# What does this helix-and-strand patch on a DUF5659 domain want from a nanobody?

The difficulty with this site is that it is greasy and charged at once. Nonpolar side chains from a helix and a neighbouring strand form a surface that wants to be covered, but lysine, arginine and aspartate sit right among them. A binder has to bury the first kind without stranding the second.

The target is a bacterial DUF5659 domain-containing protein, and the binder is a nanobody. Every structure and every verdict below was computed; nothing here was measured at the bench.

Target sequence: MEQNNLWRCKDLYLAAFVYSQGKELTKVEREGKTCWFVFANPNALCEELQAAYWANRGQTPPKVFADAIRSLKDLIFAQA

Starting nanobody sequence: EVQLVESGGGLVQAGGSLRLSCVASGIISDNSAMAWYRQPPGNERDWVATIFKSLKQEADSVKGRFTVSRDNAKNTLYLQMNSLEPEDTATYYCWDYRNKIWGQGTLVTVSS

A model of the two together, with the target as the first chain:
Amino acid sequence: MEQNNLWRCKDLYLAAFVYSQGKELTKVEREGKTCWFVFANPNALCEELQAAYWANRGQTPPKVFADAIRSLKDLIFAQA
Amino acid sequence: EVQLVESGGGLVQAGGSLRLSCVASGIISDNSAMAWYRQPPGNERDWVATIFKSLKQEADSVKGRFTVSRDNAKNTLYLQMNSLEPEDTATYYCWDYRNKIWGQGTLVTVSS
Repeated sequence: MEQNNLWRCKDLYLAAFVYSQGKELTKVEREGKTCWFVFANPNALCEELQAAYWANRGQTPPKVFADAIRSLKDLIFAQA
Repeated sequence: EVQLVESGGGLVQAGGSLRLSCVASGIISDNSAMAWYRQPPGNERDWVATIFKSLKQEADSVKGRFTVSRDNAKNTLYLQMNSLEPEDTATYYCWDYRNKIWGQGTLVTVSS
């Protein structure tokens, strides 16, 4: 029962895109110098967003995306 | 310009609980990460907990005992501290990562 469907990535801009699509960021994990953004993924939609992002077909409002980038950058430094 | 004011510190016996508050004097965007840090006497500031939207993370030394939360309607950040230990004695500060500001701190003293 406990198998949560989580999705994580270390690419700031991909994470910002996924975040801008309304996905819930559940935690940030630090492995050495690498910072992983971990999202709740109950419907496995993050994989679709990732595919769209790398295919250069992601769509999100520009200001929402810019704000997401800024927020995730702040969060990277929250534990330094 | 935003200013942060901590309150709720005091003297408490080991095993006890306290709830700290950090009230912002300006608008704090829920897109800003907020954090609690603490500075034990004679030591450097250590990270305690961070909150960003629904994300909440606590340092390993306080995980399970401390819970960070916020009330956006009141521009207030909270730190619920349970099962307090003498090692938790410190001045507790809140931090706003977007505005790069500290509060003045509130002292927590845990006696055995």

Numbering runs sequentially along each chain, so it is not a standard antibody scheme. On the target, the patch includes Tyr19, Leu25, Lys27 and Val28, then the helix residues Arg70, Ser71, Asp74, Leu75, Phe77 and Ala78. In the starting model, the binder's CDR2 covered much of the nonpolar part through Phe52 and Leu55, while Tyr97 and Arg98 in CDR3 lay along the helix.

## CDR1 and CDR2 over Leu75

The first variant combined two changes, Ala33 to Val in CDR1 and Leu55 to Val in CDR2. Ala33 had made only slight contact with the target's Leu75, while Leu55 lay against Leu25, Thr26, Lys27 and Leu75. The pair is predicted to be advantageous, and both changes were carried forward. Val33 now reached Ser71 and Asp74 as well as Leu75, and Val55 held the same neighbours as Leu55. Some CDR2 contacts disappeared, including those of Ser54 with the target's Glu24. The larger nonpolar side chain at 33 may have helped, but the two changes were not separated here.

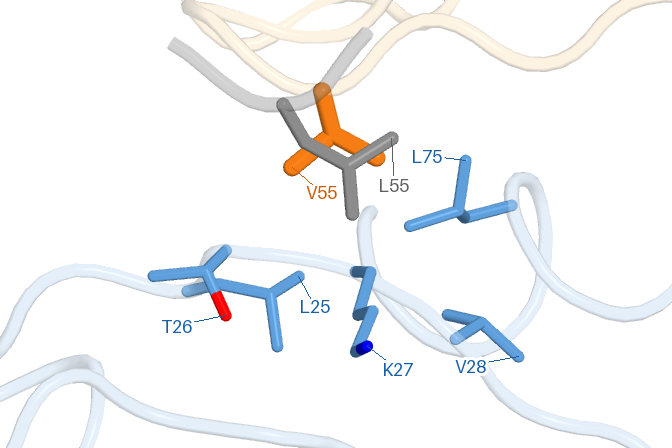
Leu55 to Val, with the old side chain in gray, the new one in orange and the target's Leu25, Thr26, Lys27, Val28 and Leu75 in blue. Dashes in these pictures mark polar contacts in a single prediction; only those that persist from model to model count as bonds in the text.

## CDR3 beside Asp74 and Ala78

Next came Tyr97 to Pro. Tyr97 had rested on the target's Asp74 and Ala78. The change is predicted to be advantageous, and Pro97 joined the working design. Proline touched the same two residues, so the direct contacts do not explain the gain. What differed was nearby: the binder's Tyr37 now packed on Ala78 and hydrogen-bonded to the backbone of Ala80. A smaller residue at 97 may have left room for that.

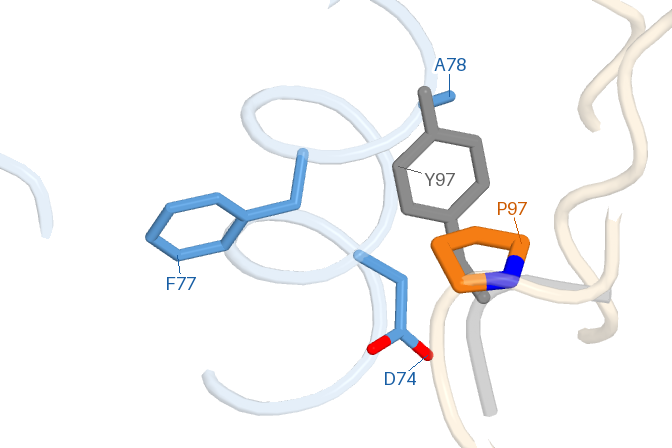
Tyr97 to Pro beside the target's Asp74, Phe77 and Ala78, with the old binder laid onto the new pose.

## The CDR2 face

Thr50 to Val tested a position that touched the target's Ala78. The change is predicted to be tolerated, with no clear difference, so the working design kept Thr50. Val50 added contact with Leu75, as a more nonpolar side chain might, but Gln57 lost its packing on Val28. That trade may be why nothing was gained overall.

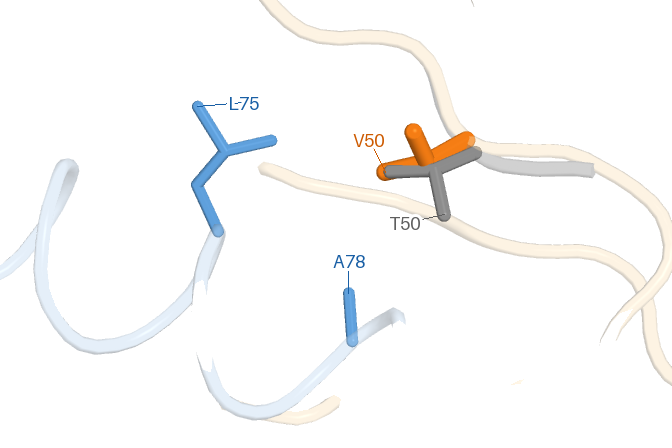
Thr50 to Val near the target's Leu75 and Ala78.

Phe52 to Thr altered a residue packed among the target's Tyr19, Leu25, Ser71 and Leu75. This one is predicted to be severely damaging, and Phe52 stayed. Thr52 kept only a slight touch on Leu75. Threonine is smaller and more polar, so it probably left nonpolar surface uncovered.

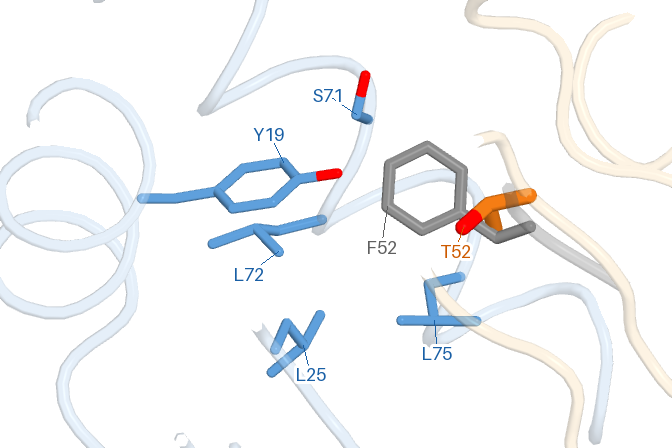
Phe52 to Thr, with the target's Tyr19, Leu25, Ser71, Leu72 and Leu75.

## CDR1 and CDR3 along the helix, with CDR2 alongside

Another double variant paired Val33 to Ser with Arg98 to Phe. Val33 packed on the target's Asp74 and Leu75. Arg98 formed a salt bridge with Asp74 and also lay against Arg70, despite the like charge. Together the changes are predicted to be severely damaging, and neither was kept. The model no longer placed the binder reliably, so no new contacts can be read from it. Losing the positive charge that faced Asp74 is a plausible cause, but this pair cannot say which change did the harm.

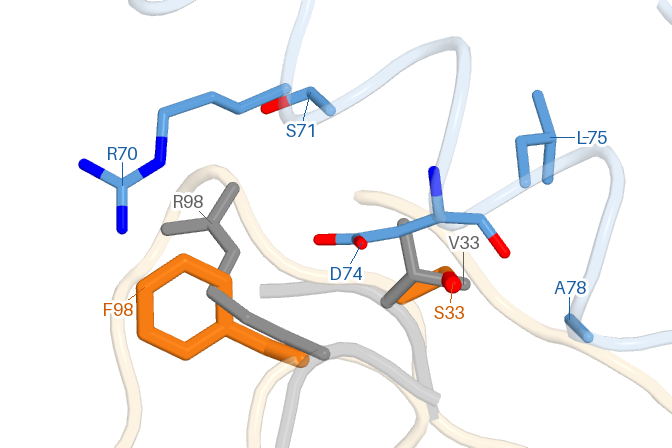
Arg98 to Phe and Val33 to Ser, laid onto the earlier design's pose, with the target's Arg70, Ser71, Asp74, Leu75 and Ala78.

Phe52 to Glu returned to the aromatic residue between Tyr19, Leu25, Ser71 and Leu75. It is predicted to be damaging, so the working design was unchanged. Glu52 gained a hydrogen bond to Tyr19 and still touched Leu75, but contact with Leu25 and Ser71 was gone. A negative charge is a poor substitute for a nonpolar ring here, and the new hydrogen bond apparently did not make up for it.

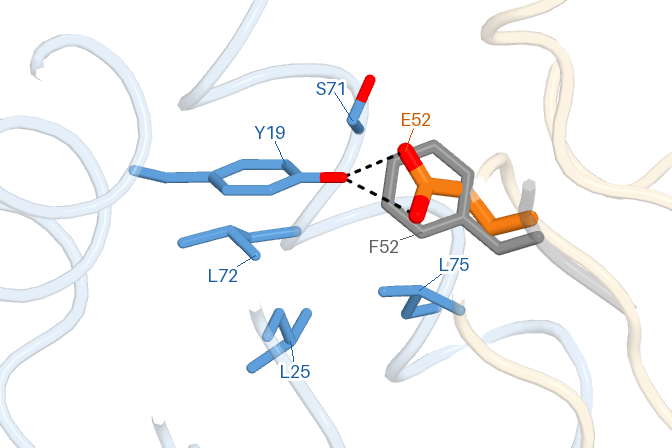
Phe52 to Glu, with the target's Tyr19, Leu25, Ser71, Leu72 and Leu75.

Val33 to Phe asked whether the CDR1 contact with Asp74 and Leu75 could be extended by a bigger side chain. The change is predicted to be severely damaging, and Val33 remained. Again the model gave no trustworthy placement of the binder. Phenylalanine is nonpolar like valine, so size is the likelier problem.

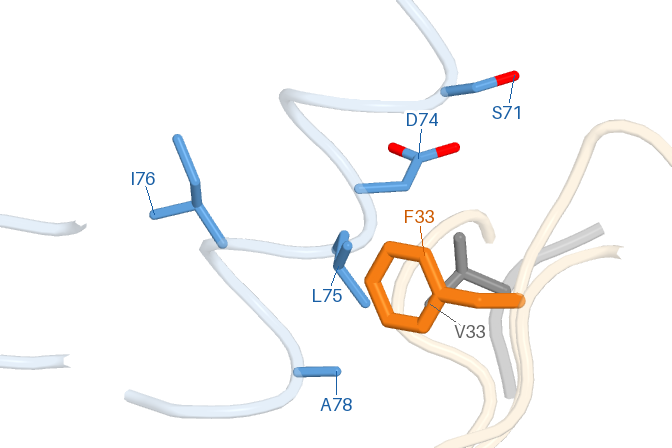
Val33 to Phe, with the target's Ser71, Asp74, Leu75, Ile76 and Ala78.

Arg98 to Thr removed the partner of Asp74 without touching anything else in the sequence. It is predicted to be severely damaging, and Arg98 was retained. Thr98 only grazed Arg70 and Asp74, and the contacts of Tyr37 with Ala78 and Ala80 vanished too. Threonine carries no charge, so it could not replace the salt bridge.

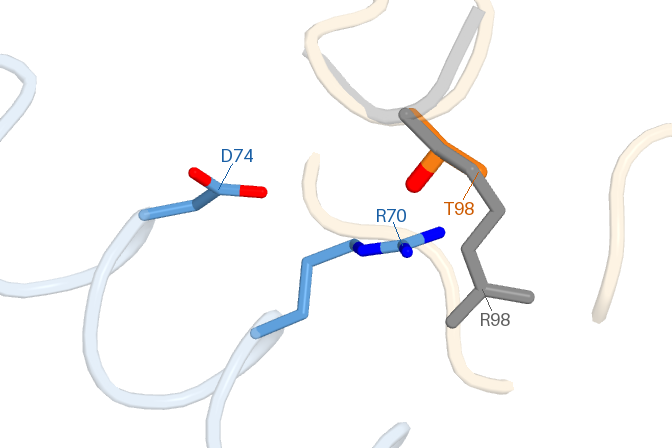
Arg98 to Thr beside the target's Arg70 and Asp74, with the old binder laid onto the new pose.

## The CDR2 edge against the strand

Gln57 to Ile changed a residue that packed on the target's Lys27 and Val28 and hydrogen-bonded to the backbone of Val28. The result is predicted to be damaging, and Gln57 stayed. Ile57 rested on Val28 and Leu75, but its nonpolar side chain could not make that hydrogen bond. Arg98 picked up hydrogen bonds to Arg70 and Ser71, while Tyr37 lost its contacts with Ala78 and Ala80. The lost polar contact at 57 is a reasonable, though partial, explanation.

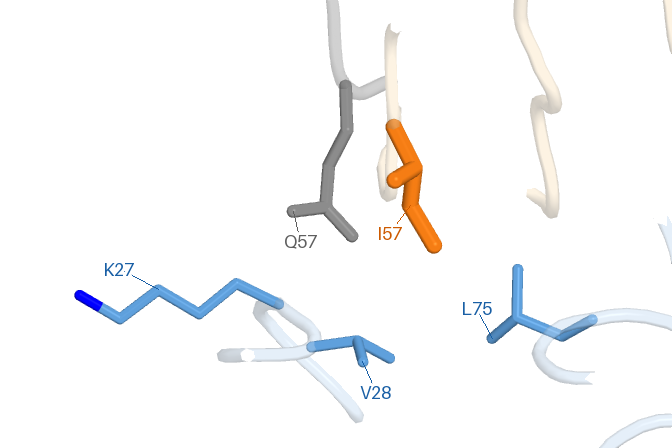
Gln57 to Ile, with the target's Lys27, Val28 and Leu75.

Val55 to Phe revisited the spot where valine touched Leu25 and Thr26. The change is predicted to be advantageous, and Phe55 entered the working design. The ring packed on Lys27 and Leu75 as well as Leu25 and Thr26, although Phe52 gave up its own contact with Leu25. A larger nonpolar side chain probably covered this part of the patch better.

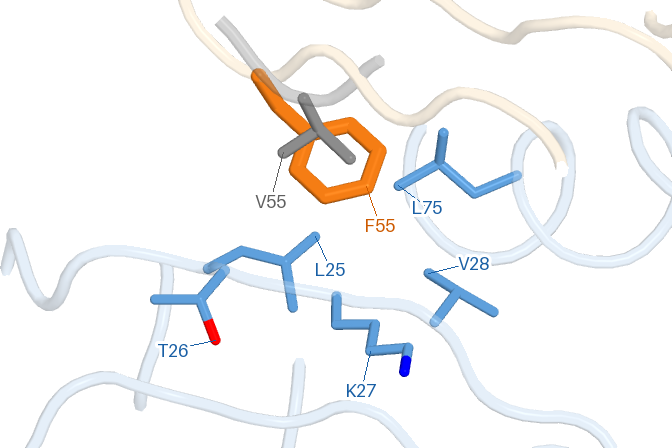
Val55 to Phe, with the target's Leu25, Thr26, Lys27, Val28 and Leu75.

## Charge and reach around the helix

A further double variant made Gln57 to Glu and Arg98 to Glu at once. Gln57 still served Lys27 and Val28, and Arg98 still bridged to Asp74. The combination is predicted to be severely damaging, so both original residues stayed. Glu57 hydrogen-bonded to Gln79 instead, and Glu98 formed a salt bridge with Arg70 while facing the like charge of Asp74. That repulsion may have contributed, but the two changes cannot be told apart here.

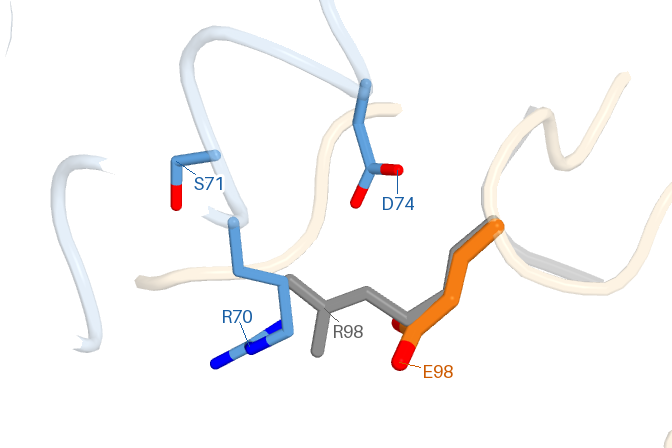
Arg98 to Glu, with the target's Arg70, Ser71 and Asp74.

Asn31 to Arg was then tried together with Phe52 to Leu. Asn31 made only light contact with the target's Ser71, and Phe52 packed on Tyr19, Ser71 and Leu75. The pair is predicted to be tolerated, neither better nor worse to any clear degree, and was not adopted. Arg31 formed a salt bridge with Asp67 but sat near the like-charged Lys63, and Leu52 kept Ser71 and Leu75 while losing Tyr19. Leucine is still a sizeable nonpolar residue, which may be why it passed where threonine and glutamate did not.

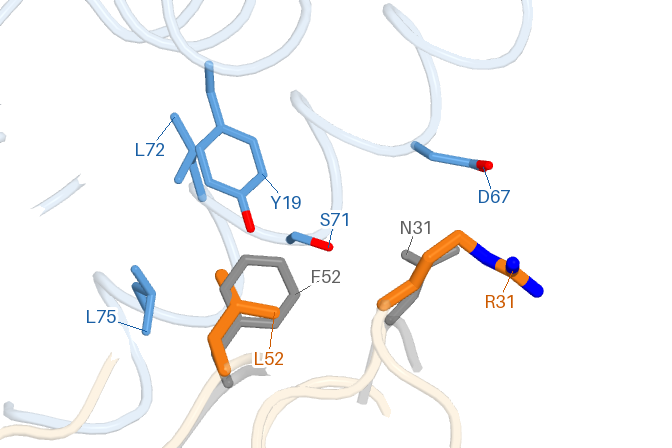
Phe52 to Leu and Asn31 to Arg, with the target's Tyr19, Asp67, Ser71, Leu72 and Leu75.

Arg98 to Glu was also made alone, again replacing the salt bridge to Asp74. By itself it is predicted to be damaging, and Arg98 stayed. This time Glu98 had no salt bridge with Arg70, only the like charge of Asp74 close by. Reversing the charge beside an aspartate fits the result.

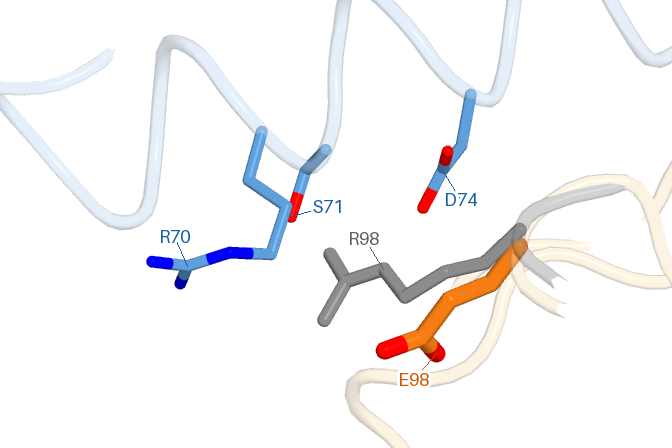
Arg98 to Glu on its own, with the target's Arg70, Ser71 and Asp74.

Pro97 to Tyr restored the starting residue at a position now touching Asp74, Phe77 and Ala78. It is predicted to be severely damaging, so Pro97 held its place. Tyr97 met the same target residues, which means its own contacts do not account for the verdict. Tyr37, however, lost its contacts with Ala78 and Ala80, and the bulk of a second tyrosine nearby may be the reason.

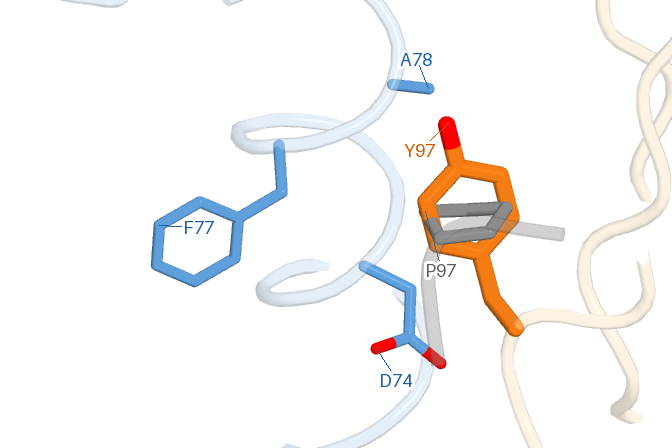
Pro97 to Tyr, with the target's Asp74, Phe77 and Ala78.

Asn31 to Arg alone took that light contact with Ser71 and put a long, charged side chain there. The change is predicted to be tolerated, with no clear shift, and Asn31 was kept. Arg31 again paired with Asp67 and again lay near Lys63. Attraction to one and repulsion from the other may roughly have cancelled.

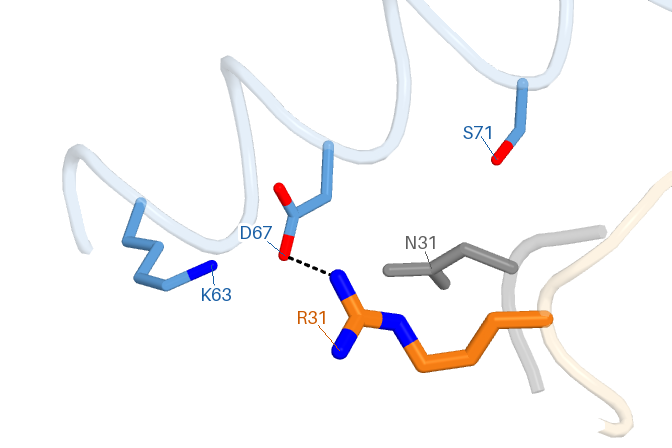
Asn31 to Arg, with the target's Lys63, Asp67 and Ser71.

Phe55 to Leu brought back another starting residue, in place of the ring on Leu25, Thr26, Lys27 and Leu75. It is predicted to be tolerated, about level with the working design, which kept Phe55. Leu55 lost the contact with Leu75 but held the others. Both side chains are large and nonpolar, which probably explains the small difference.

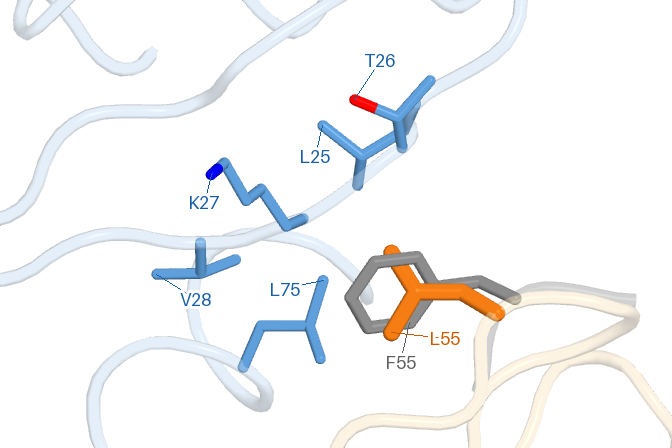
Phe55 to Leu, with the target's Leu25, Thr26, Lys27, Val28 and Leu75.

## The assembled interface

The best design overall therefore carried Val33, Phe55 and Pro97, and its predicted improvement over the starting nanobody was large.

Final nanobody sequence: EVQLVESGGGLVQAGGSLRLSCVASGIISDNSVMAWYRQPPGNERDWVATIFKSFKQEADSVKGRFTVSRDNAKNTLYLQMNSLEPEDTATYYCWDPRNKIWGQGTLVTVSS

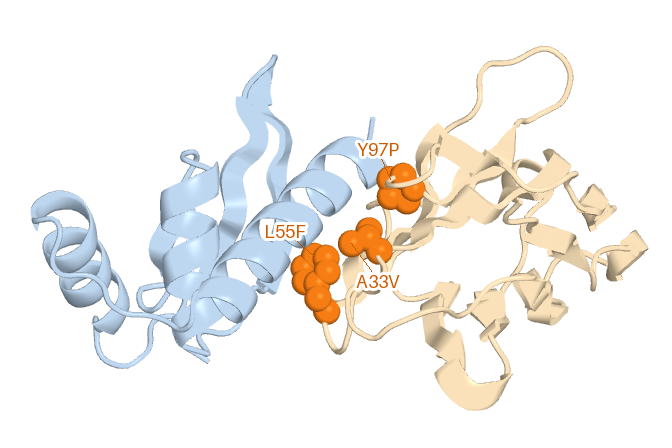
The whole final complex, with the target in pale blue, the binder in pale orange and the side chains that differ from the start as orange spheres.

## What this target wants from a binder

The predictions favor a large nonpolar side chain at 52 to cover Tyr19, Ser71 and Leu75. Phenylalanine served well and leucine looked acceptable, though only alongside Arg31; threonine and glutamate were poor. At 55, phenylalanine was favored over valine, and leucine was about as good.

Position 98 should stay arginine to pair with Asp74. Losing the charge or reversing it was predicted to hurt, so avoid a negative residue there. At 57, glutamine suited the strand by packing on Lys27 and hydrogen-bonding to the backbone of Val28. Isoleucine was worse, and glutamate remains unresolved because it was only tried with a change at 98.

Keep 33 modest and nonpolar. Valine worked, although its own share of the first gain was never isolated, and phenylalanine was too much. At 97, proline was favored over tyrosine in both directions, perhaps because it leaves Tyr37 free to reach Ala78 and Ala80. Positions 31 and 50 looked forgiving, at least to the single replacement tried at each, so they are less promising places to look for large gains.